The target was a DUF465 domain-containing protein from Gammaproteobacteria.

Target sequence: MLSTEQSEAFMLGEDHSLLKEFPEYKDTIAKLINVDDAFAKDTKHYNTLDKEIRELELQDSPIGDESMHQLKHDRAELKNALHHRLIAGN

Starting nanobody, numbered sequentially along the chain: EVQLLESGGGLVQPGGSLRLSCAASGFIDDLLGMYWVRQAPGKGPEWVSTIILYNGRTYYADSVKGRFTISRDNSKNTLYLQMNSLRAEDTAVYYCAKKPHFRGQLDPEYRGQGTLVTVSS

Folding the sequences together gives this model.
Amino acid sequence: MLSTEQSEAFMLGEDHSLLKEFPEYKDTIAKLINVDDAFAKDTKHYNTLDKEIRELELQDSPIGDESMHQLKHDRAELKNALHHRLIAGN
Amino acid sequence: EVQLLESGGGLVQPGGSLRLSCAASGFIDDLLGMYWVRQAPGKGPEWVSTIILYNGRTYYADSVKGRFTISRDNSKNTLYLQMNSLRAEDTAVYYCAKKPHFRGQLDPEYRGQGTLVTVSS
Repeated sequence: MLSTEQSEAFMLGEDHSLLKEFPEYKDTIAKLINVDDAFAKDTKHYNTLDKEIRELELQDSPIGDESMHQLKHDRAELKNALHHRLIAGN
Repeated sequence: EVQLLESGGGLVQPGGSLRLSCAASGFIDDLLGMYWVRQAPGKGPEWVSTIILYNGRTYYADSVKGRFTISRDNSKNTLYLQMNSLRAEDTAVYYCAKKPHFRGQLDPEYRGQGTLVTVSS
């Protein structure tokens, strides 16, 4: 479980992609990060994965196309799972 | 800070096998993945394989798919590369890294010193 201060740092740092994707769920995201450890962990993984995909896209994509496709698929699956939790926790 | 140390390289005949190890010291739980990157003499870095630490998924360059296997021992903080059916073109210094190469360079901050694999008859 993240503290309020860790919640703000998490949401204000480089890894705030979930909030950018679902701004209408801002209050629900903040609540779930503080009370649901699985949600907080998966949100961290989603934000990290999204950041790394964006960084790889800015480089001369050193990993192969199949690998990039799979990373993007993993991001979409994780996004969908988090979205369902946001709907349920609203 | 994560420090990486590769080992297990050596001289092997074509068709042979080697297992490379990468000992990681420090905290790696925030990393997306770990990478094997190789560099043949006089050439630029070439990505070989990736393991995603969050879910254990693995990816391989087409040149090594079916012959190489990346794996990790979570209890020892160690990354492995099992190399089978080795070919002369696999000769290179092999690095483990916490980020892939960028613009033809593998930043020493993100990798170990490397371990040499020589495949020669």

All structures, and whether each change helped or hurt binding, were predicted by computation and never checked by experiment.

The first variant made Pro100→Phe + Phe102→His in the binder's CDR3. The starting design, which served as the reference until something outranked it, had no reliable pose, so the old residues' contacts were unknown. The variant ranked lower. It could not be placed reliably either, leaving the loss unexplained.

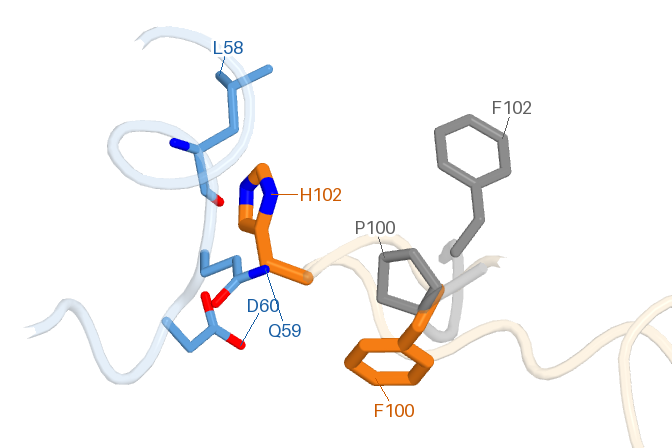
Pro100→Phe + Phe102→His near target Leu58, Gln59 and Asp60, with the old binder laid onto the new pose (old side chains gray, new orange, target blue). The close-ups each come from a single predicted structure, whose polar contacts are dashed; only those that persist from model to model count as bonds in the text.

Arg57→Ser + His101→Pro altered CDR2 and CDR3, again at residues without known partners. The predicted effect was negative. Two large polar side chains were gone, but no dependable pose showed which mattered.

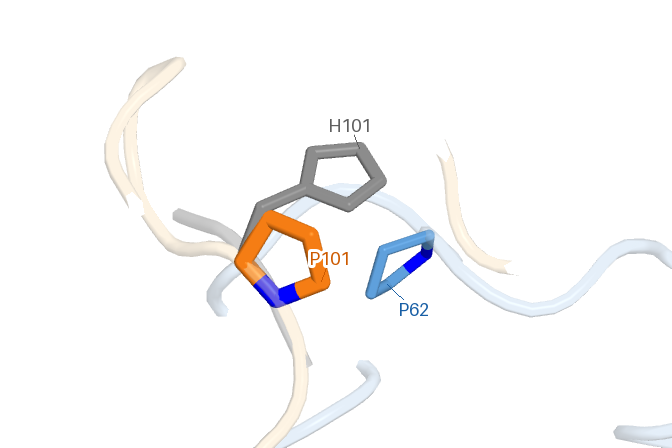
His101→Pro beside target Pro62.

Arg57→Ser + Lys99→Arg removed a positive charge from CDR2 and reshaped one in CDR3, neither with assignable contacts. This pair came out behind in the prediction, and its placement remained too uncertain to suggest why.

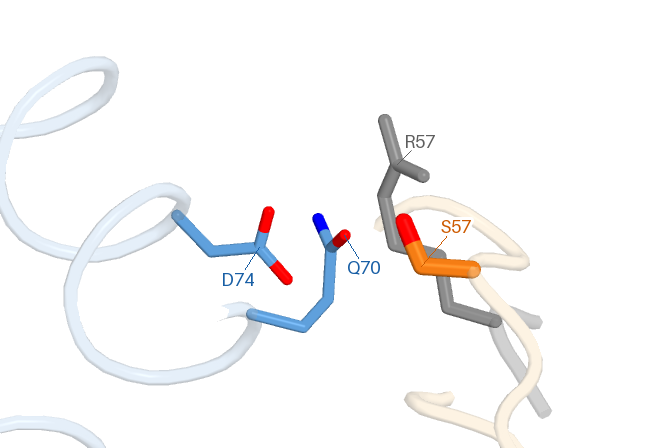
Arg57→Ser near target Gln70 and Asp74.

Leu32→Gly stripped a side chain of unknown role from CDR1. It was predicted to be harmful. Glycine might have loosened the loop or removed useful nonpolar surface, though there was no trustworthy pose to support either idea.

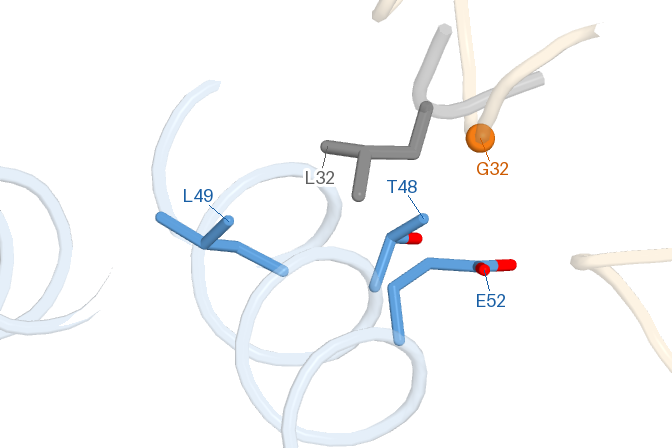
Leu32→Gly near target Thr48, Leu49 and Glu52.

Leu32→Pro + Gly33→Leu changed the same position and its neighbour, whose contacts were also undefined. The variant ranked higher and became the reference. A pose now emerged, with binder Pro32 against target Thr48 and Glu52, and binder Leu33 bridging target Glu52 and Leu71. Adding proline and removing glycine plausibly stiffened CDR1 while supplying nonpolar surface for the target's helices, but neither change was tested alone.

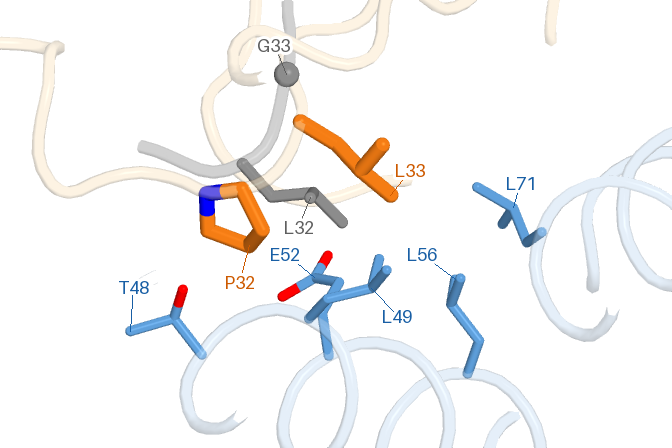
Leu32→Pro + Gly33→Leu near target Thr48, Glu52 and Leu71.

Arg57→Asn + His101→Pro replaced an arginine that formed a salt bridge with target Asp74 and a histidine that made a backbone hydrogen bond to target Ser61. The pair was predicted to be harmless but no better, and the reference stayed. Binder Asn57 hydrogen-bonded to target Asp74, Pro101 grazed target Gln59 and Pro62, and framework Trp47 gained contact with that proline. The new hydrogen bond may have partly replaced the salt bridge.

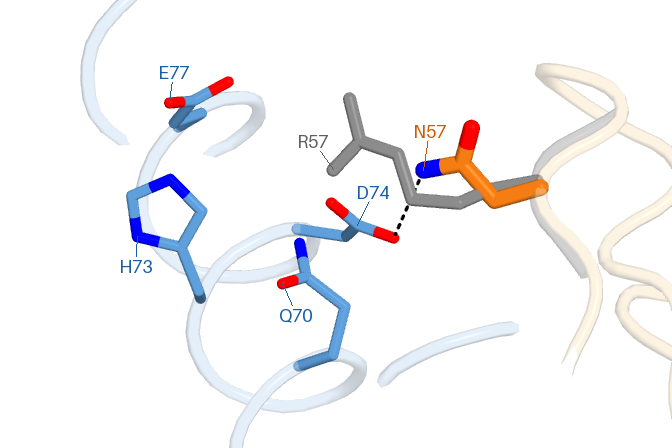
Arg57→Asn near target Gln70, His73, Asp74 and Glu77.

Ile52→Leu + Tyr59→Ser acted on CDR2. The isoleucine lay against target Leu71 and Asp74, while the tyrosine covered target Ser67, Gln70 and Leu71 and hydrogen-bonded to Asp74. The variant came out ahead in the prediction, and both changes were carried forward. Binder Leu52 retained contact with target Asp74, binder Ser59 hydrogen-bonded to target Ser67, and framework Trp47 settled against that same serine. A smaller side chain at 59 may have let this helix fit more comfortably, although the leucine's share could not be separated.

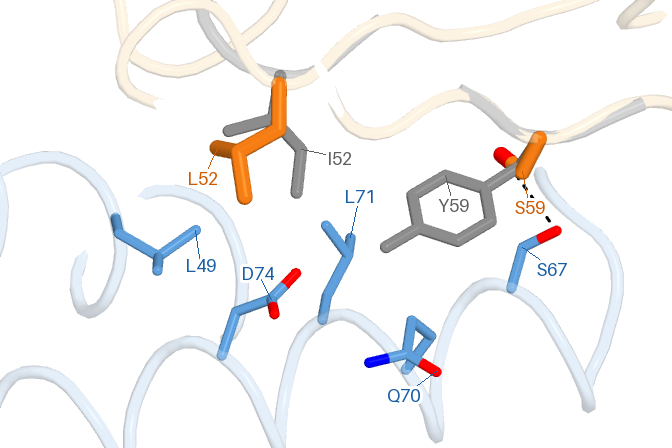
Ile52→Leu + Tyr59→Ser near target Ser67, Gln70, Leu71 and Asp74.

In Leu52→Ile + Arg57→Ser, both old residues touched target Asp74, the arginine forming a salt bridge and also resting on target Gln70. The predicted effect was strongly negative. Binder Ile52 regained target Leu71, but Ser57 reached only target Gln70. Losing the charge pair was a likely cost, apparently not repaid by a new hydrogen bond from binder Asn55 to the aspartate.

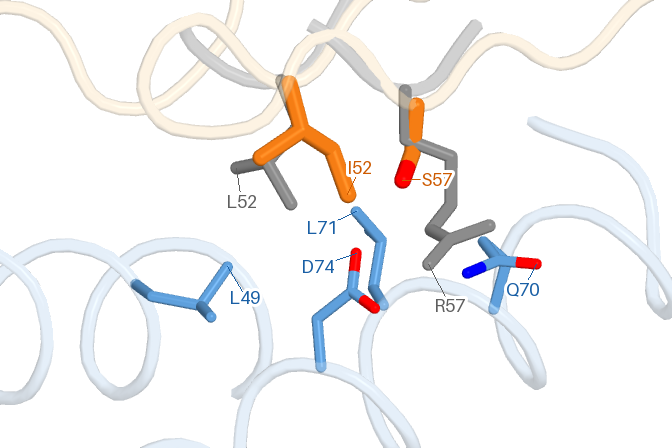
Leu52→Ile + Arg57→Ser near target Gln70, Leu71 and Asp74.

Pro32→Ser + Pro100→Gln exchanged two prolines, the first lying on target Thr48 and Glu52, the second on target Leu56 and Pro62. The variant ranked far lower. Binder Ser32 only brushed target Glu52, and Gln100 found no stable partner. The pose shifted, bringing binder Leu31 onto target Lys44 and His45 but breaking binder Asp30's salt bridge to that lysine. The proline rings had probably provided both packing and loop shape.

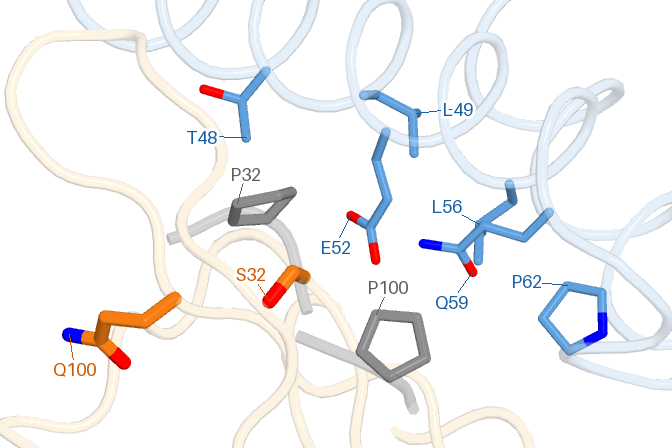
Pro32→Ser + Pro100→Gln near target Thr48, Glu52, Leu56 and Pro62.

Tyr54→Leu + Phe102→Pro replaced a CDR2 ring touching target His45 and Leu78 and a CDR3 ring touching target Gln59. It came out far behind in the prediction. Binder Leu54 kept target His45 but lost Leu78. Binder Pro102 still met the glutamine, though neighbouring His101 left target Pro62. Leucine may have lacked the ring's reach, and proline may have distorted CDR3.

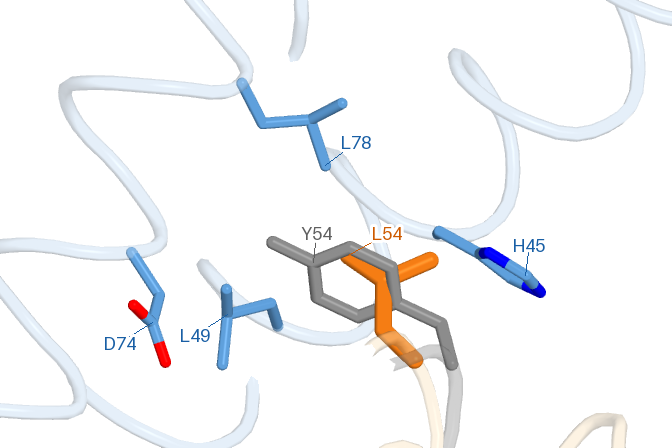
Tyr54→Leu near target His45, Leu49 and Leu78.

Thr50→Val + Leu52→Ile involved a CDR2 threonine that skimmed target Ile63 and the leucine on target Asp74. The pair was predicted to be harmful. Binder Val50 made no lasting contact, while Ile52 added target Leu71. These contacts did not explain the loss, although both variants restoring isoleucine had now fallen behind.

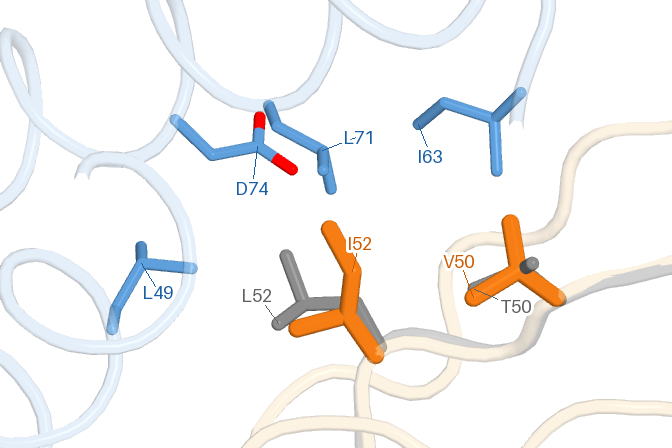
Thr50→Val + Leu52→Ile near target Ile63, Leu71 and Asp74.

Asp30→Gln + Leu33→Tyr changed the CDR1 aspartate paired with target Lys44 and the leucine spanning target Glu52 and Leu71. A large negative effect was predicted. Binder Gln30 made only glancing contacts, and Tyr33 hydrogen-bonded to target Glu52 but lost Leu71. Binder Tyr35 also lost its own hydrogen bond to that glutamate. The variant thus gave up a salt bridge, and its bulkier ring may have displaced an existing interaction.

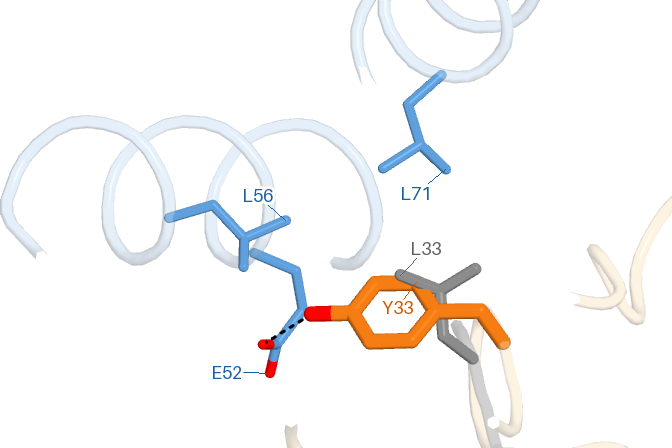
Leu33→Tyr near target Glu52, Leu56 and Leu71.

Tyr54→Phe removed only the hydroxyl from the ring lying against target His45 and Leu78. This was predicted to be helpful, and the variant became the reference. Phenylalanine kept both contacts, suggesting that this partly nonpolar site suited the ring better without a polar tip. Elsewhere, binder Tyr35 gained target Leu56, and binder Pro100 and His101 traded target Pro62 for Glu55, which lost its salt bridge to binder Lys99. Those adjustments may also have contributed.

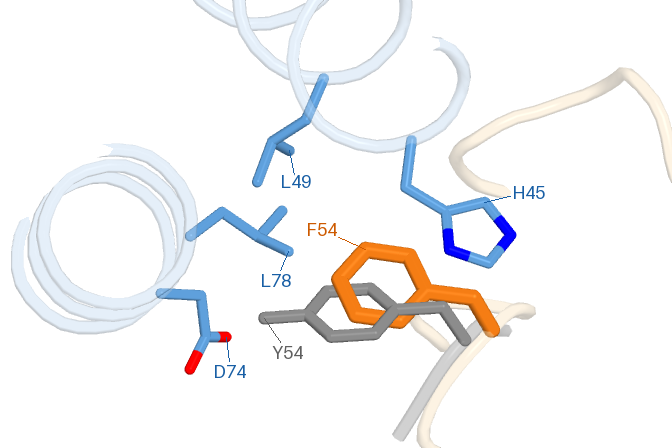
Tyr54→Phe near target His45, Leu49 and Leu78.

Lys99→Val + Phe102→Trp replaced a lysine paired with target Glu52 and a phenylalanine now resting on target Pro62. The variant ranked lower. Binder Val99 had no persistent contact, Trp102 lay on target Gln59, and binder Pro100 and His101 lost interactions with target Glu55. Removing a positive charge beside two glutamates was a plausible cause, though the larger ring could also have moved the loop.

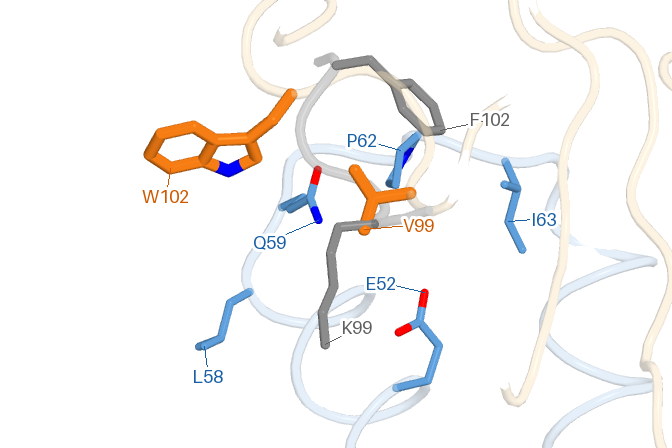
Lys99→Val + Phe102→Trp near target Glu52, Gln59 and Pro62.

Asp30→Ser + Pro32→Leu returned to the CDR1 residues that met target Lys44, Thr48 and Glu52. The prediction put it behind the reference. Binder Leu32 touched target His45, Thr48 and Leu49, but Ser30 had no steady partner, and binder Tyr35 lost its hydrogen bond to target Glu52 and its packing against Leu56. The new packing seemingly could not offset these losses and the missing salt bridge.

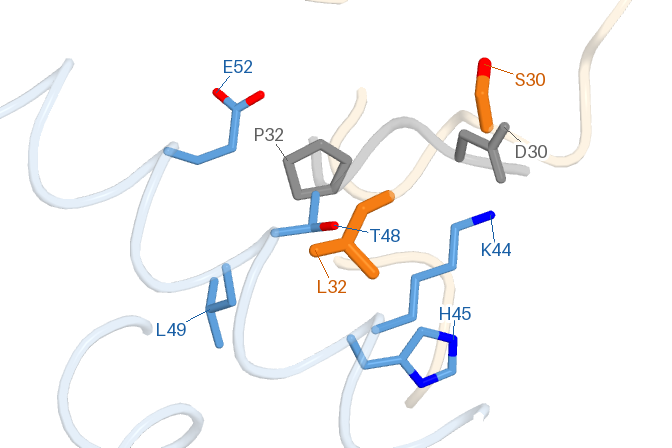
Asp30→Ser + Pro32→Leu near target Lys44, His45, Thr48 and Leu49.

Asp30→Ser + Leu33→Val again removed the partner of target Lys44, this time also shortening the leucine on target Glu52 and Leu71. The predicted effect was negative. Binder Val33 kept both contacts, whereas Ser30 held none. Hydrogen bonds appeared in CDR2, while binder Pro100 and His101 lost interactions with target Glu55. The broken salt bridge to the lysine was the simplest explanation, but a cost from valine could not be excluded.

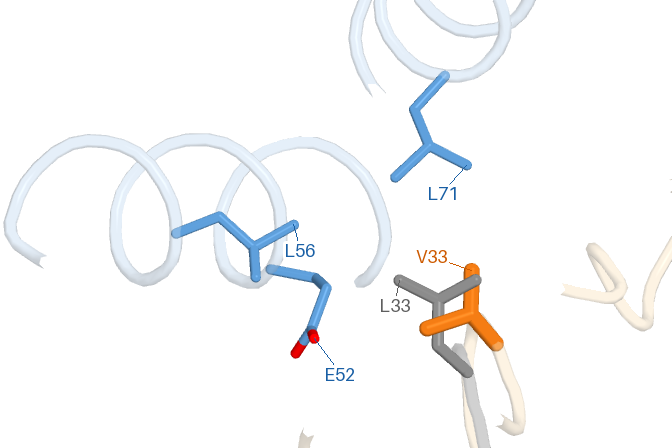
Leu33→Val near target Glu52, Leu56 and Leu71.

Pro32→His + Pro100→Asn substituted polar residues for the proline on target Thr48 and Glu52 and the proline on target Glu52, Glu55 and Leu56. The pair was predicted to be very harmful. Binder His32 kept only target Thr48, and Asn100 made only faint contacts. The pose moved, breaking the salt bridge to target Lys44 and pulling binder Tyr35 off target Leu56 and Ile63. As before, one or both prolines appeared to hold the loops in register.

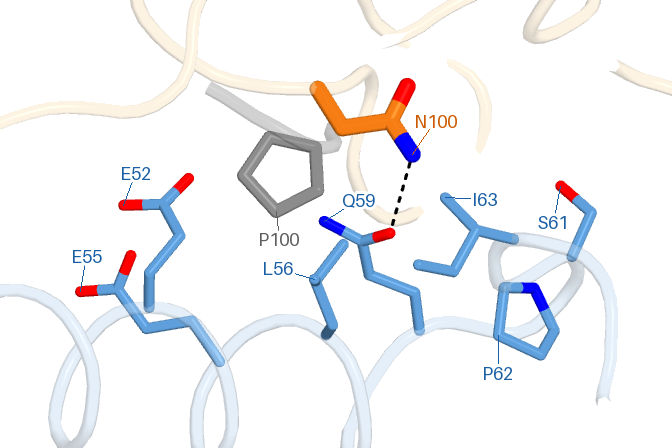
Pro100→Asn near target Glu52, Glu55, Leu56 and Gln59.

The best design overall was the reference established by Tyr54→Phe. It carried Leu32→Pro + Gly33→Leu + Ile52→Leu + Tyr54→Phe + Tyr59→Ser, ranked far higher than the start and had a confidently predicted interface.

Its sequence: EVQLLESGGGLVQPGGSLRLSCAASGFIDDLPLMYWVRQAPGKGPEWVSTILLFNGRTSYADSVKGRFTISRDNSKNTLYLQMNSLRAEDTAVYYCAKKPHFRGQLDPEYRGQGTLVTVSS

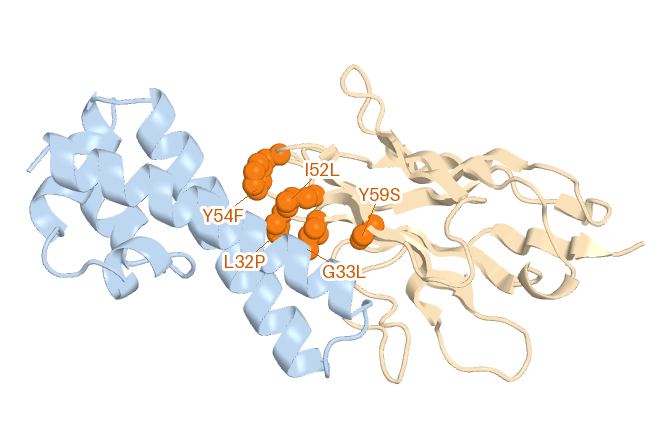
The final complex, with the target pale blue, the binder pale orange and side chains differing from the start as orange spheres.

Against this largely helical site, the predictions favored nonpolar packing supported by complementary charges. The packing came from binder Pro32 on target Thr48 and Glu52, binder Leu33 reaching target Leu71, binder Pro100 on target Glu55 and Leu56, and binder Phe54 on target His45 and Leu78. Only the phenylalanine's benefit was isolated by a single change. In CDR2, leucine at 52 and a small polar serine at 59 were favored together. Binder Tyr35 and Trp47, never varied, covered target Ile63, and binder Phe102 met target Pro62.

The favored charges were an acid at binder position 30 for target Lys44, and bases at 57 and 99 for target Asp74 and Glu52, although hydrogen-bonding asparagine was tolerated at 57. Binder Lys65 and Arg103 added untested salt bridges to target Glu66 and Asp60. On the evidence of paired changes, the predictions disfavored replacing the two prolines, trading salt-bridging residues for ones that lost the partner, putting a bulky ring at 33, and giving up the aromatic ring at 54.